The target was a DUF2508 domain-containing protein, possibly represented here by a single domain, and the binder was a nanobody.

Target sequence: MLQTPSKTTRTLLSPRIPRDNEHERYHPELEEELKECLFCLRRNAMMFDLEVDSDLIEQRIYERQALLCRYRYLLARARELGLHTILKKYQPIG

Starting nanobody: EVQLVESGGGVVQPGGSLRLSCVASRIDVSLSSTAWYRQTPGNQRDWLATIWFTGTLKYADSVKGRFTVSRDNAKNTVYLQMNSLRPEDTALYYCRDTLRGYWGQGTLVTVSS

The two are predicted to dock like this:
């Protein structure tokens, strides 16, 4: 007997903890948010290498800074929630 | 202060369609990420779909092809278009701001004859 993918298993395990742990502390999507943010950072770096116009190059630099701010926010959320496995897997940038 | 309010639920026959709305206040949906979930009695909330701040979309296999997420930034609203509804789609539907972790209060969808 095989269980469905880990998302289903995670969902089943998550309800074991009552809603009394407050919704603000329950954030199963946090790792997916970090992954999306890192994907955008990688894409930004690739597009930066392709730009030749100085103003568009500068735009890519500011886009990178905005993405870094989002990433730091997500890591701060992970620290607030005590998500040590995530904090080991996703390290600060810069 | 941050609120997500779902609406558009109701009773519909099998094969019908509904569009759910998630109206946000005190956050900008265009700069956040929004997910839709549903919950049936006795079960956990099941993830259905996510729209990220980039506009990237992801759907659960169980609803792919029948449900569509869209966003209207001018109205600060995220939509879930549900087509070809089945009795097993009967559930309480929630939206969630996945950047900050906030939930809406839910809107009930009932699919029955």

The site was almost entirely helical. One side was acidic, with the target's E29, E32, E33 and E36 in close succession. The other mixed the basic R70 and R77 with the nonpolar surfaces of L67, Y73 and L74. Residues are numbered sequentially along each chain, not by an antibody scheme.

All structures and changes in binding were computed, and none was measured in the lab. Each variant carried one nanobody mutation and was compared with the template, the best design up to that point.

## Variant 1: T54S

The binder's T54, in CDR2, hydrogen-bonded to the target's E36. Changing it to serine was predicted to be advantageous, and T54S entered the template. Serine kept the bond and also packed against E36. The binder shifted, bringing its F53 and T56 onto E36 while giving up some contacts with the target's H23, Y26 and H27. Removing a methyl group may have let CDR2 settle around the glutamate.

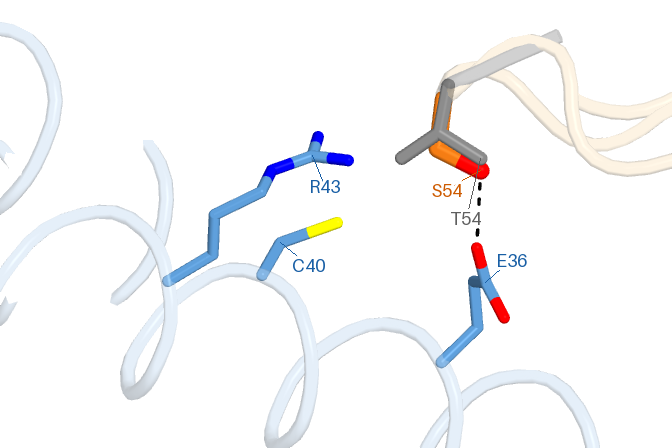
T54S is shown near E36, C40 and R43, with the old side chain gray, the new one orange and target residues blue. Each close-up shows one of several predicted models, with close polar atoms joined by dashes; only those that persist from model to model count as bonds in the text.

## Variant 2: L99F

In CDR3, L99 lay against the target's R70, Y73 and L74. Phenylalanine here outperformed the template in silico and was carried forward. It kept that packing and added a backbone hydrogen bond to the target's R77, while the binder's F53 reached C37. A flat ring probably suited the surface formed by the tyrosine, leucine and arginine stem.

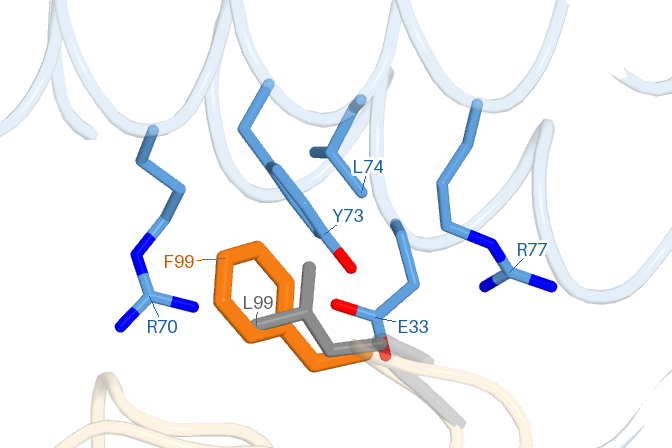
L99F is shown with the target's E33, R70, Y73, L74 and R77.

## Variant 3: T98D

T98 of CDR3 touched the target's E29 and hydrogen-bonded to E33 and, through its backbone, to R77. With aspartate in its place, the modelled interaction got much weaker. No reliable pose emerged, so new contacts could not be assigned. Repulsion from the two glutamates was a plausible cause.

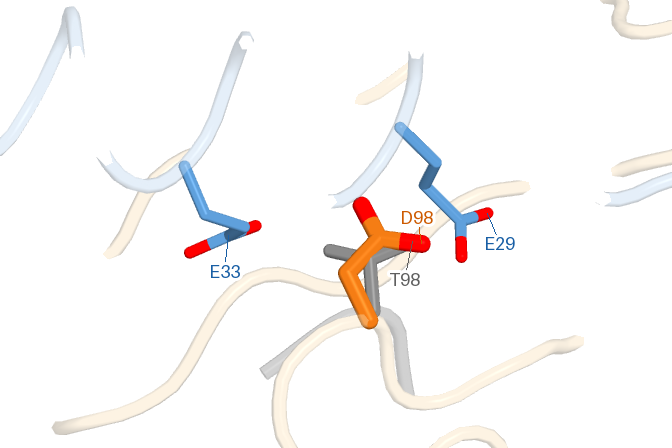
T98D is shown beside the target's E29 and E33.

## Variant 4: L31M

The CDR1 residue L31 bonded to the target's R70 through its backbone. Methionine was predicted to be tolerated, with no clear gain, so leucine stayed. The bond survived, as one might expect of a contact that did not use the side chain.

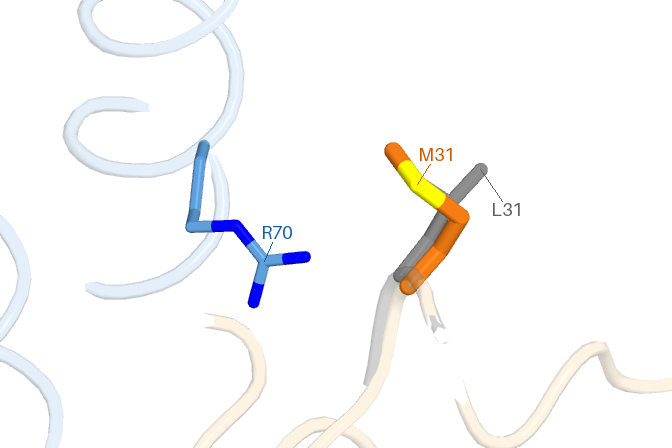
L31M is shown next to the target's R70.

## Variant 5: R100N

R100, in CDR3, rested on the target's Y73. The asparagine variant scored below the template. A hydrogen bond to Y73 replaced the packing, which suggested that arginine's long side chain served this aromatic ring better than a short amide did.

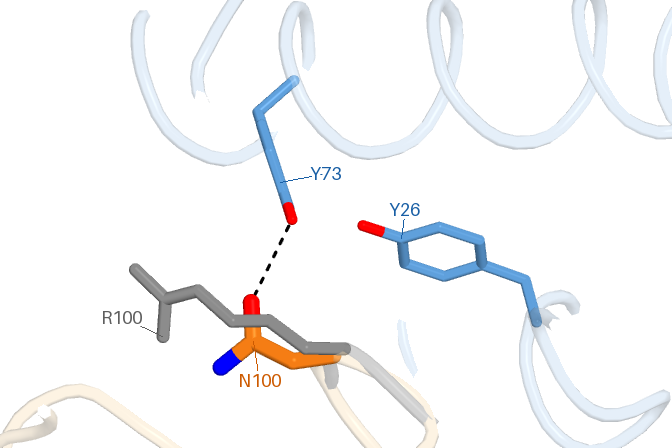
R100N is shown with the target's Y26 and Y73.

## Variant 6: S32W

S32 in CDR1 only grazed the target's R70. The tryptophan variant was expected to be a weaker binder. Its large ring made hardly any contact either, and the binder's W52 and T98 lost hydrogen bonds to E33 and R77, respectively. The bulk seemingly disturbed the pose without adding useful packing.

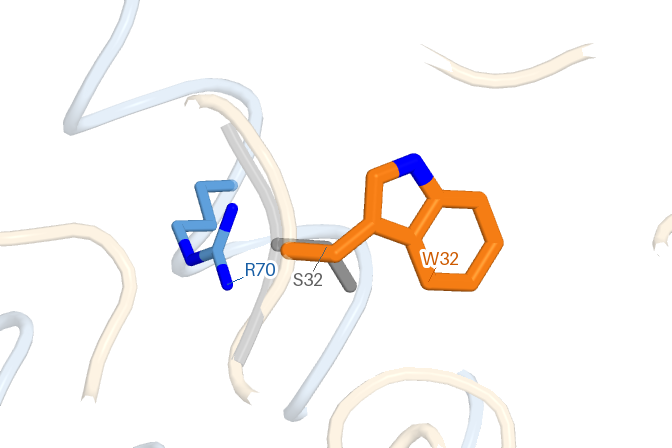
S32W is shown near the target's R70.

## Variant 7: Y102K

Y102, at the end of CDR3, had no consistent contact with the target. Lysine scored about level with the template and was not adopted. It found no partner either, so its charge apparently sat too far from the acidic residues to help.

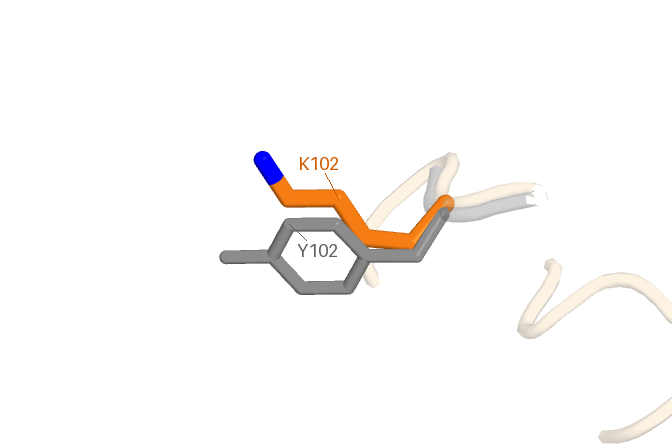
Y102K is shown with no target residue close enough to draw.

## Variant 8: F99H

The template's F99 packed on the target's R70, Y73 and L74, with a backbone bond to R77. Histidine was predicted to be severely damaging. It kept Y73 and R77 and hydrogen-bonded to E33, but let go of R70 and L74. The new bond apparently could not make up for the lost contacts.

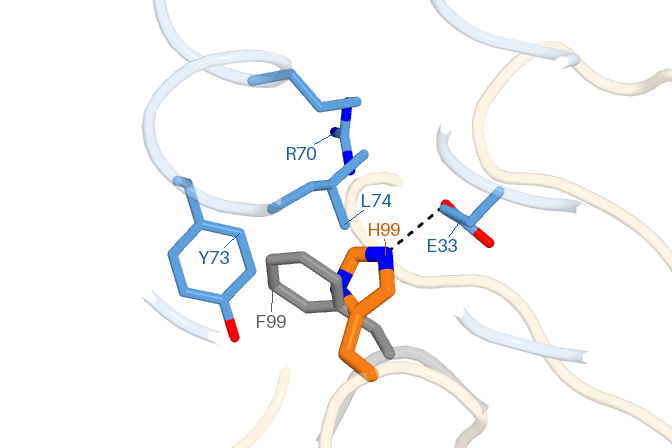
F99H is shown among the target's E33, R70, Y73 and L74.

## Variant 9: F99I

Isoleucine next replaced the same ring against the target's R70, Y73 and L74. This variant underperformed in silico. I99 packed on E33, R70 and Y73, but lost L74 and the backbone bond to R77. Being hydrophobic was apparently not enough, perhaps because the branched shape seated the loop differently.

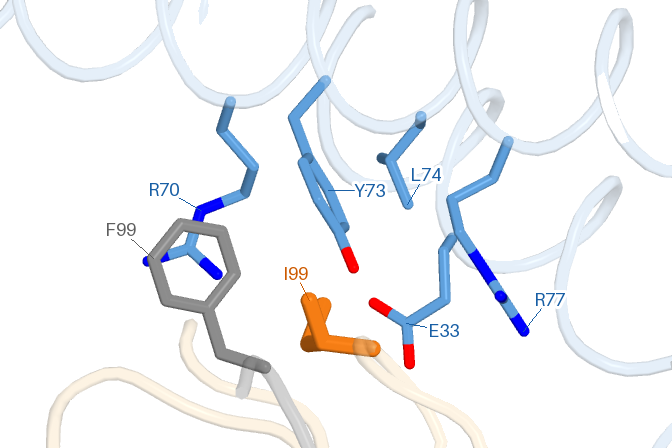
F99I is shown with the target's E33, R70, Y73, L74 and R77.

## Variant 10: F99A

Alanine cut F99, which covered the target's R70, Y73 and L74, down to a methyl group. The variant scored far below the template. Only the backbone bond to R77 remained at this position, presumably because the side chain was too short to engage the helix.

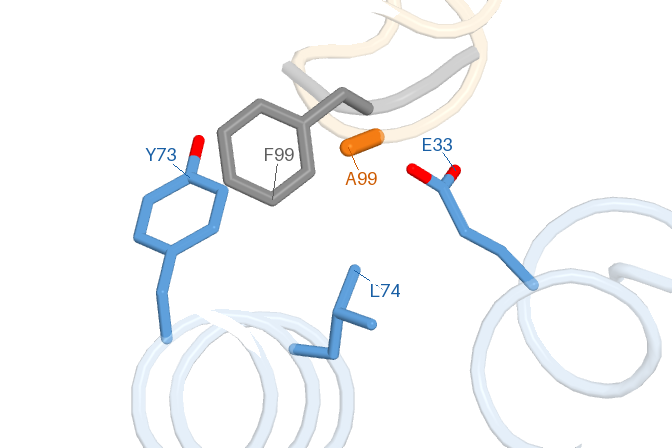
F99A is shown near the target's E33, Y73 and L74.

## Variant 11: G101Y

G101 of CDR3 made only glancing contact with the target's R77. On mutation to tyrosine, the modelled interaction got weaker. The ring reached the target's H27, but the binder's T98 lost its bond to R77 and F53 left C37. Glycine's small size or flexibility may have helped the loop fit.

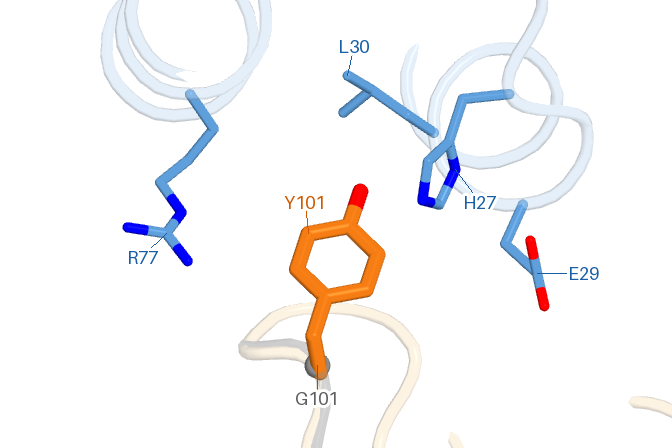
G101Y is shown with the target's H27, E29, L30 and R77.

## Variant 12: T56R

In CDR2, T56 touched and hydrogen-bonded to the target's E36. The arginine variant was expected to be a stronger binder and became the template. R56 formed a salt bridge with E36 and packed on both E36 and F39, so charge and reach probably both helped. The shifted pose also brought the binder's framework residues Q44 and W47 against the target's Y26 and H27, respectively.

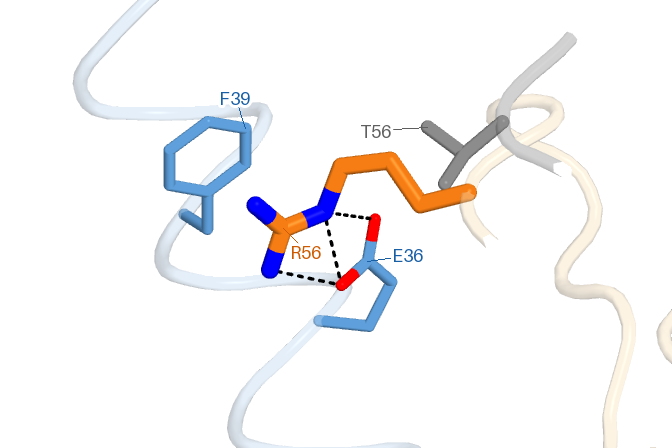
T56R is shown beside the target's E36 and F39.

## Variant 13: T98K

T98 now packed on the target's E29 and E33, with hydrogen bonds to E33 and R77. Lysine was predicted to be damaging. It formed salt bridges with E32 and E33, yet the new framework contacts disappeared and the binder's F53 left C37. Complementary charge may not have compensated for fitting a long side chain here.

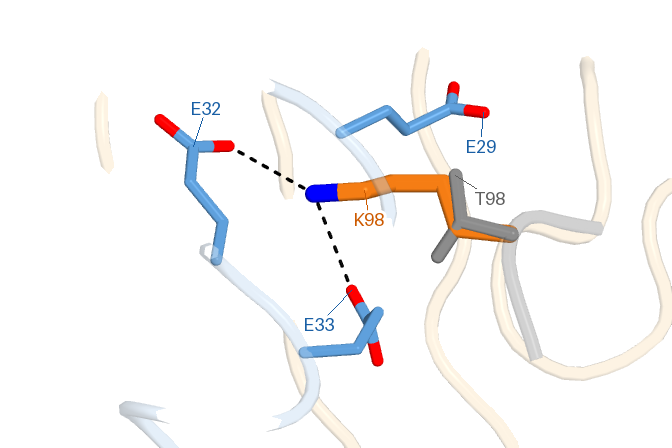
T98K is shown with the target's E29, E32 and E33.

## Variant 14: T98H

Histidine was also tried in place of T98, against the target's E29 and E33. It scored below the template. The packing persisted, but the hydrogen bond to E33 went, as did framework contacts with Y26, H27 and E29. Together, the substitutions at 98 suggested a preference for a small, neutral hydrogen-bond donor.

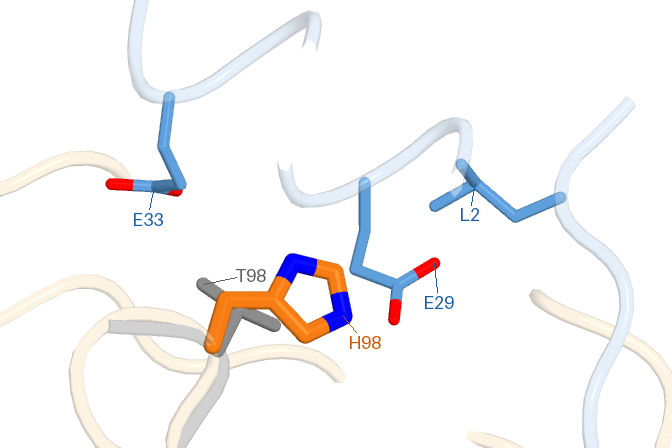
T98H is shown with the target's L2, E29 and E33.

## Variant 15: R96P

R96, at the base of CDR3, formed salt bridges with the target's D20 and E29, though it also lay near the like-charged R77. The proline variant underperformed badly in silico. P96 had no lasting contact with the target. Losing the salt bridges was the likely cause, although proline may also have distorted the backbone.

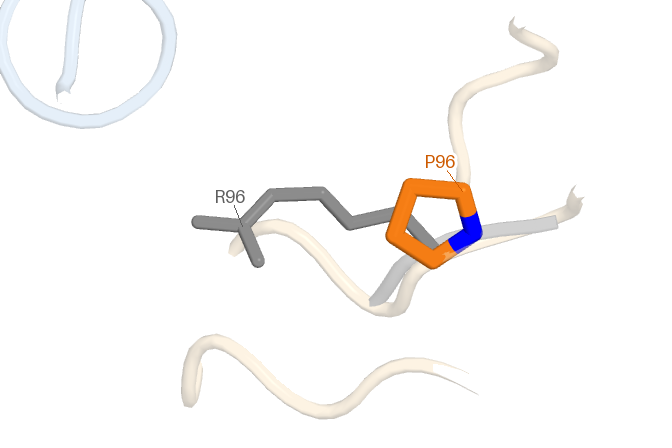
R96P is shown with no target residue within drawing range.

## Variant 16: F99T

In the current template, F99 still packed on the target's R70, Y73 and L74. Threonine was predicted to be tolerated, scoring about the same, and phenylalanine was retained. T99 kept the Y73 packing and the backbone bond to R77, and hydrogen-bonded to R70. That bond may have substituted for the lost packing, so a ring was not the only way to serve this position.

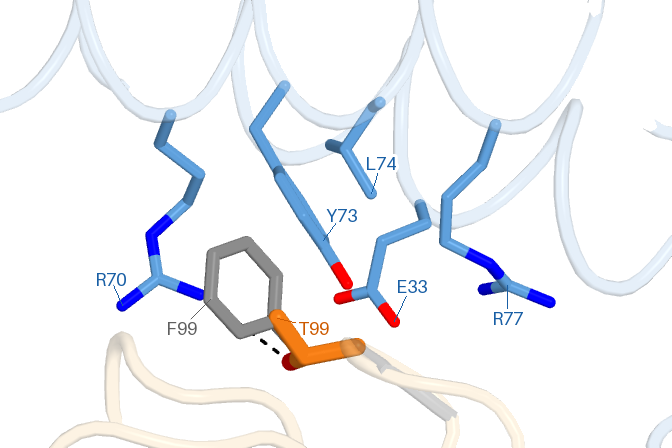
F99T is shown among the target's E33, R70, Y73, L74 and R77.

## Variant 17: F99D

Aspartate then took the place of F99 on the target's R70, Y73 and L74. The variant was expected to be a much weaker binder. D99 made a salt bridge with R70 and backbone bonds to Y73 and R77, but lost the packing and sat close to E33. Repulsion from that glutamate probably helped outweigh the attraction to arginine.

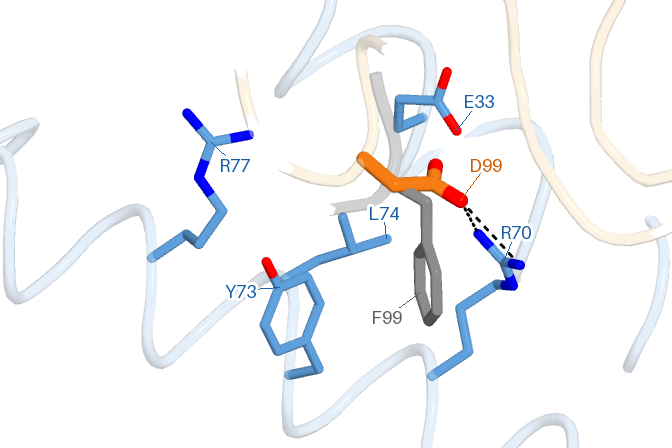
F99D is shown with the target's E33, R70, Y73, L74 and R77.

## Variant 18: F53H

F53 of CDR2 bridged both sides of the site, touching the target's E36, C37, C40, L67 and R70. With histidine there, the modelled interaction became far weaker. Only the R70 contact remained. The smaller, more polar ring seemed poorly suited to the nonpolar patch of cysteines and leucine.

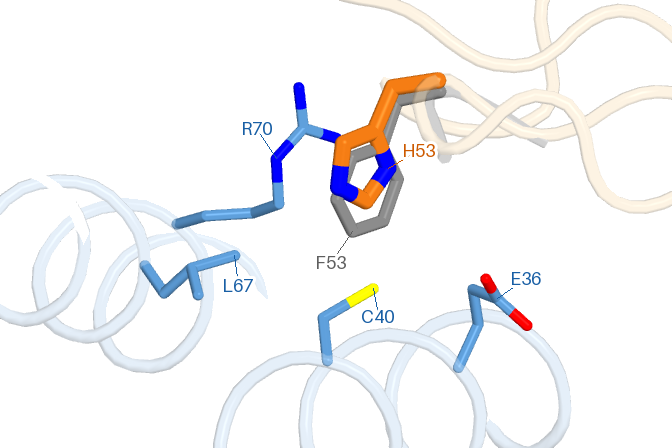
F53H is shown near the target's E36, C40, L67 and R70.

## Variant 19: S33A

S33 in CDR1 hydrogen-bonded to the target's E33. Alanine was predicted to be highly damaging. It scarcely reached E33 or R70, and the binder's Q44, W47 and W52 lost packing contacts as the pose moved. Since only a hydroxyl had been removed, its bond probably helped position the whole binder.

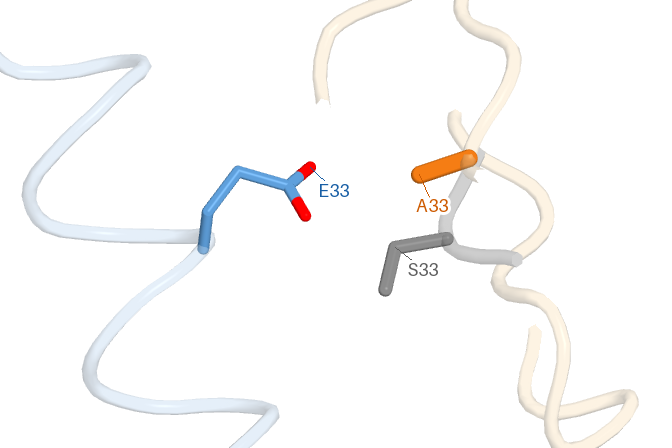
S33A is shown beside the target's E33.

## What the predictions favor

The best design was variant 12, which combined T54S, L99F and T56R. It scored far above the starting nanobody, and its interface was modelled with confidence.

Final nanobody: EVQLVESGGGVVQPGGSLRLSCVASRIDVSLSSTAWYRQTPGNQRDWLATIWFSGRLKYADSVKGRFTVSRDNAKNTVYLQMNSLRPEDTALYYCRDTFRGYWGQGTLVTVSS

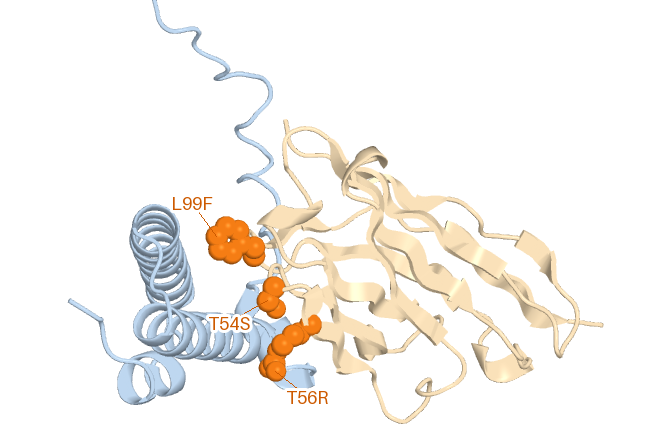
The final complex is shown with the target pale blue, the binder pale orange and side chains changed from the start as orange spheres.

On the target's acidic side, the predictions favored arginines at binder positions 56 and 96, paired with E36 and with D20 and E29, respectively. Small hydroxyl side chains suited the closer contacts: S33 and T98 with the target's E33, and S54 with E36.

The nonpolar surfaces favored phenylalanine at binder position 53, over the target's C37, C40 and L67, and at 99, over R70, Y73 and L74. Threonine was a comparable alternative at 99, and arginine at 100 was preferred to asparagine against Y73. The binder's positions 31 and 102 accepted the substitutions tried without benefit.

The predictions argued against acidic residues at 98 or 99, near the target's E33, against histidine at 53 or 99, and against alanine or isoleucine at 99. Extra bulk at 32, 98 or 101 was also disfavored. A new salt bridge was predicted to help only where the surrounding packing survived.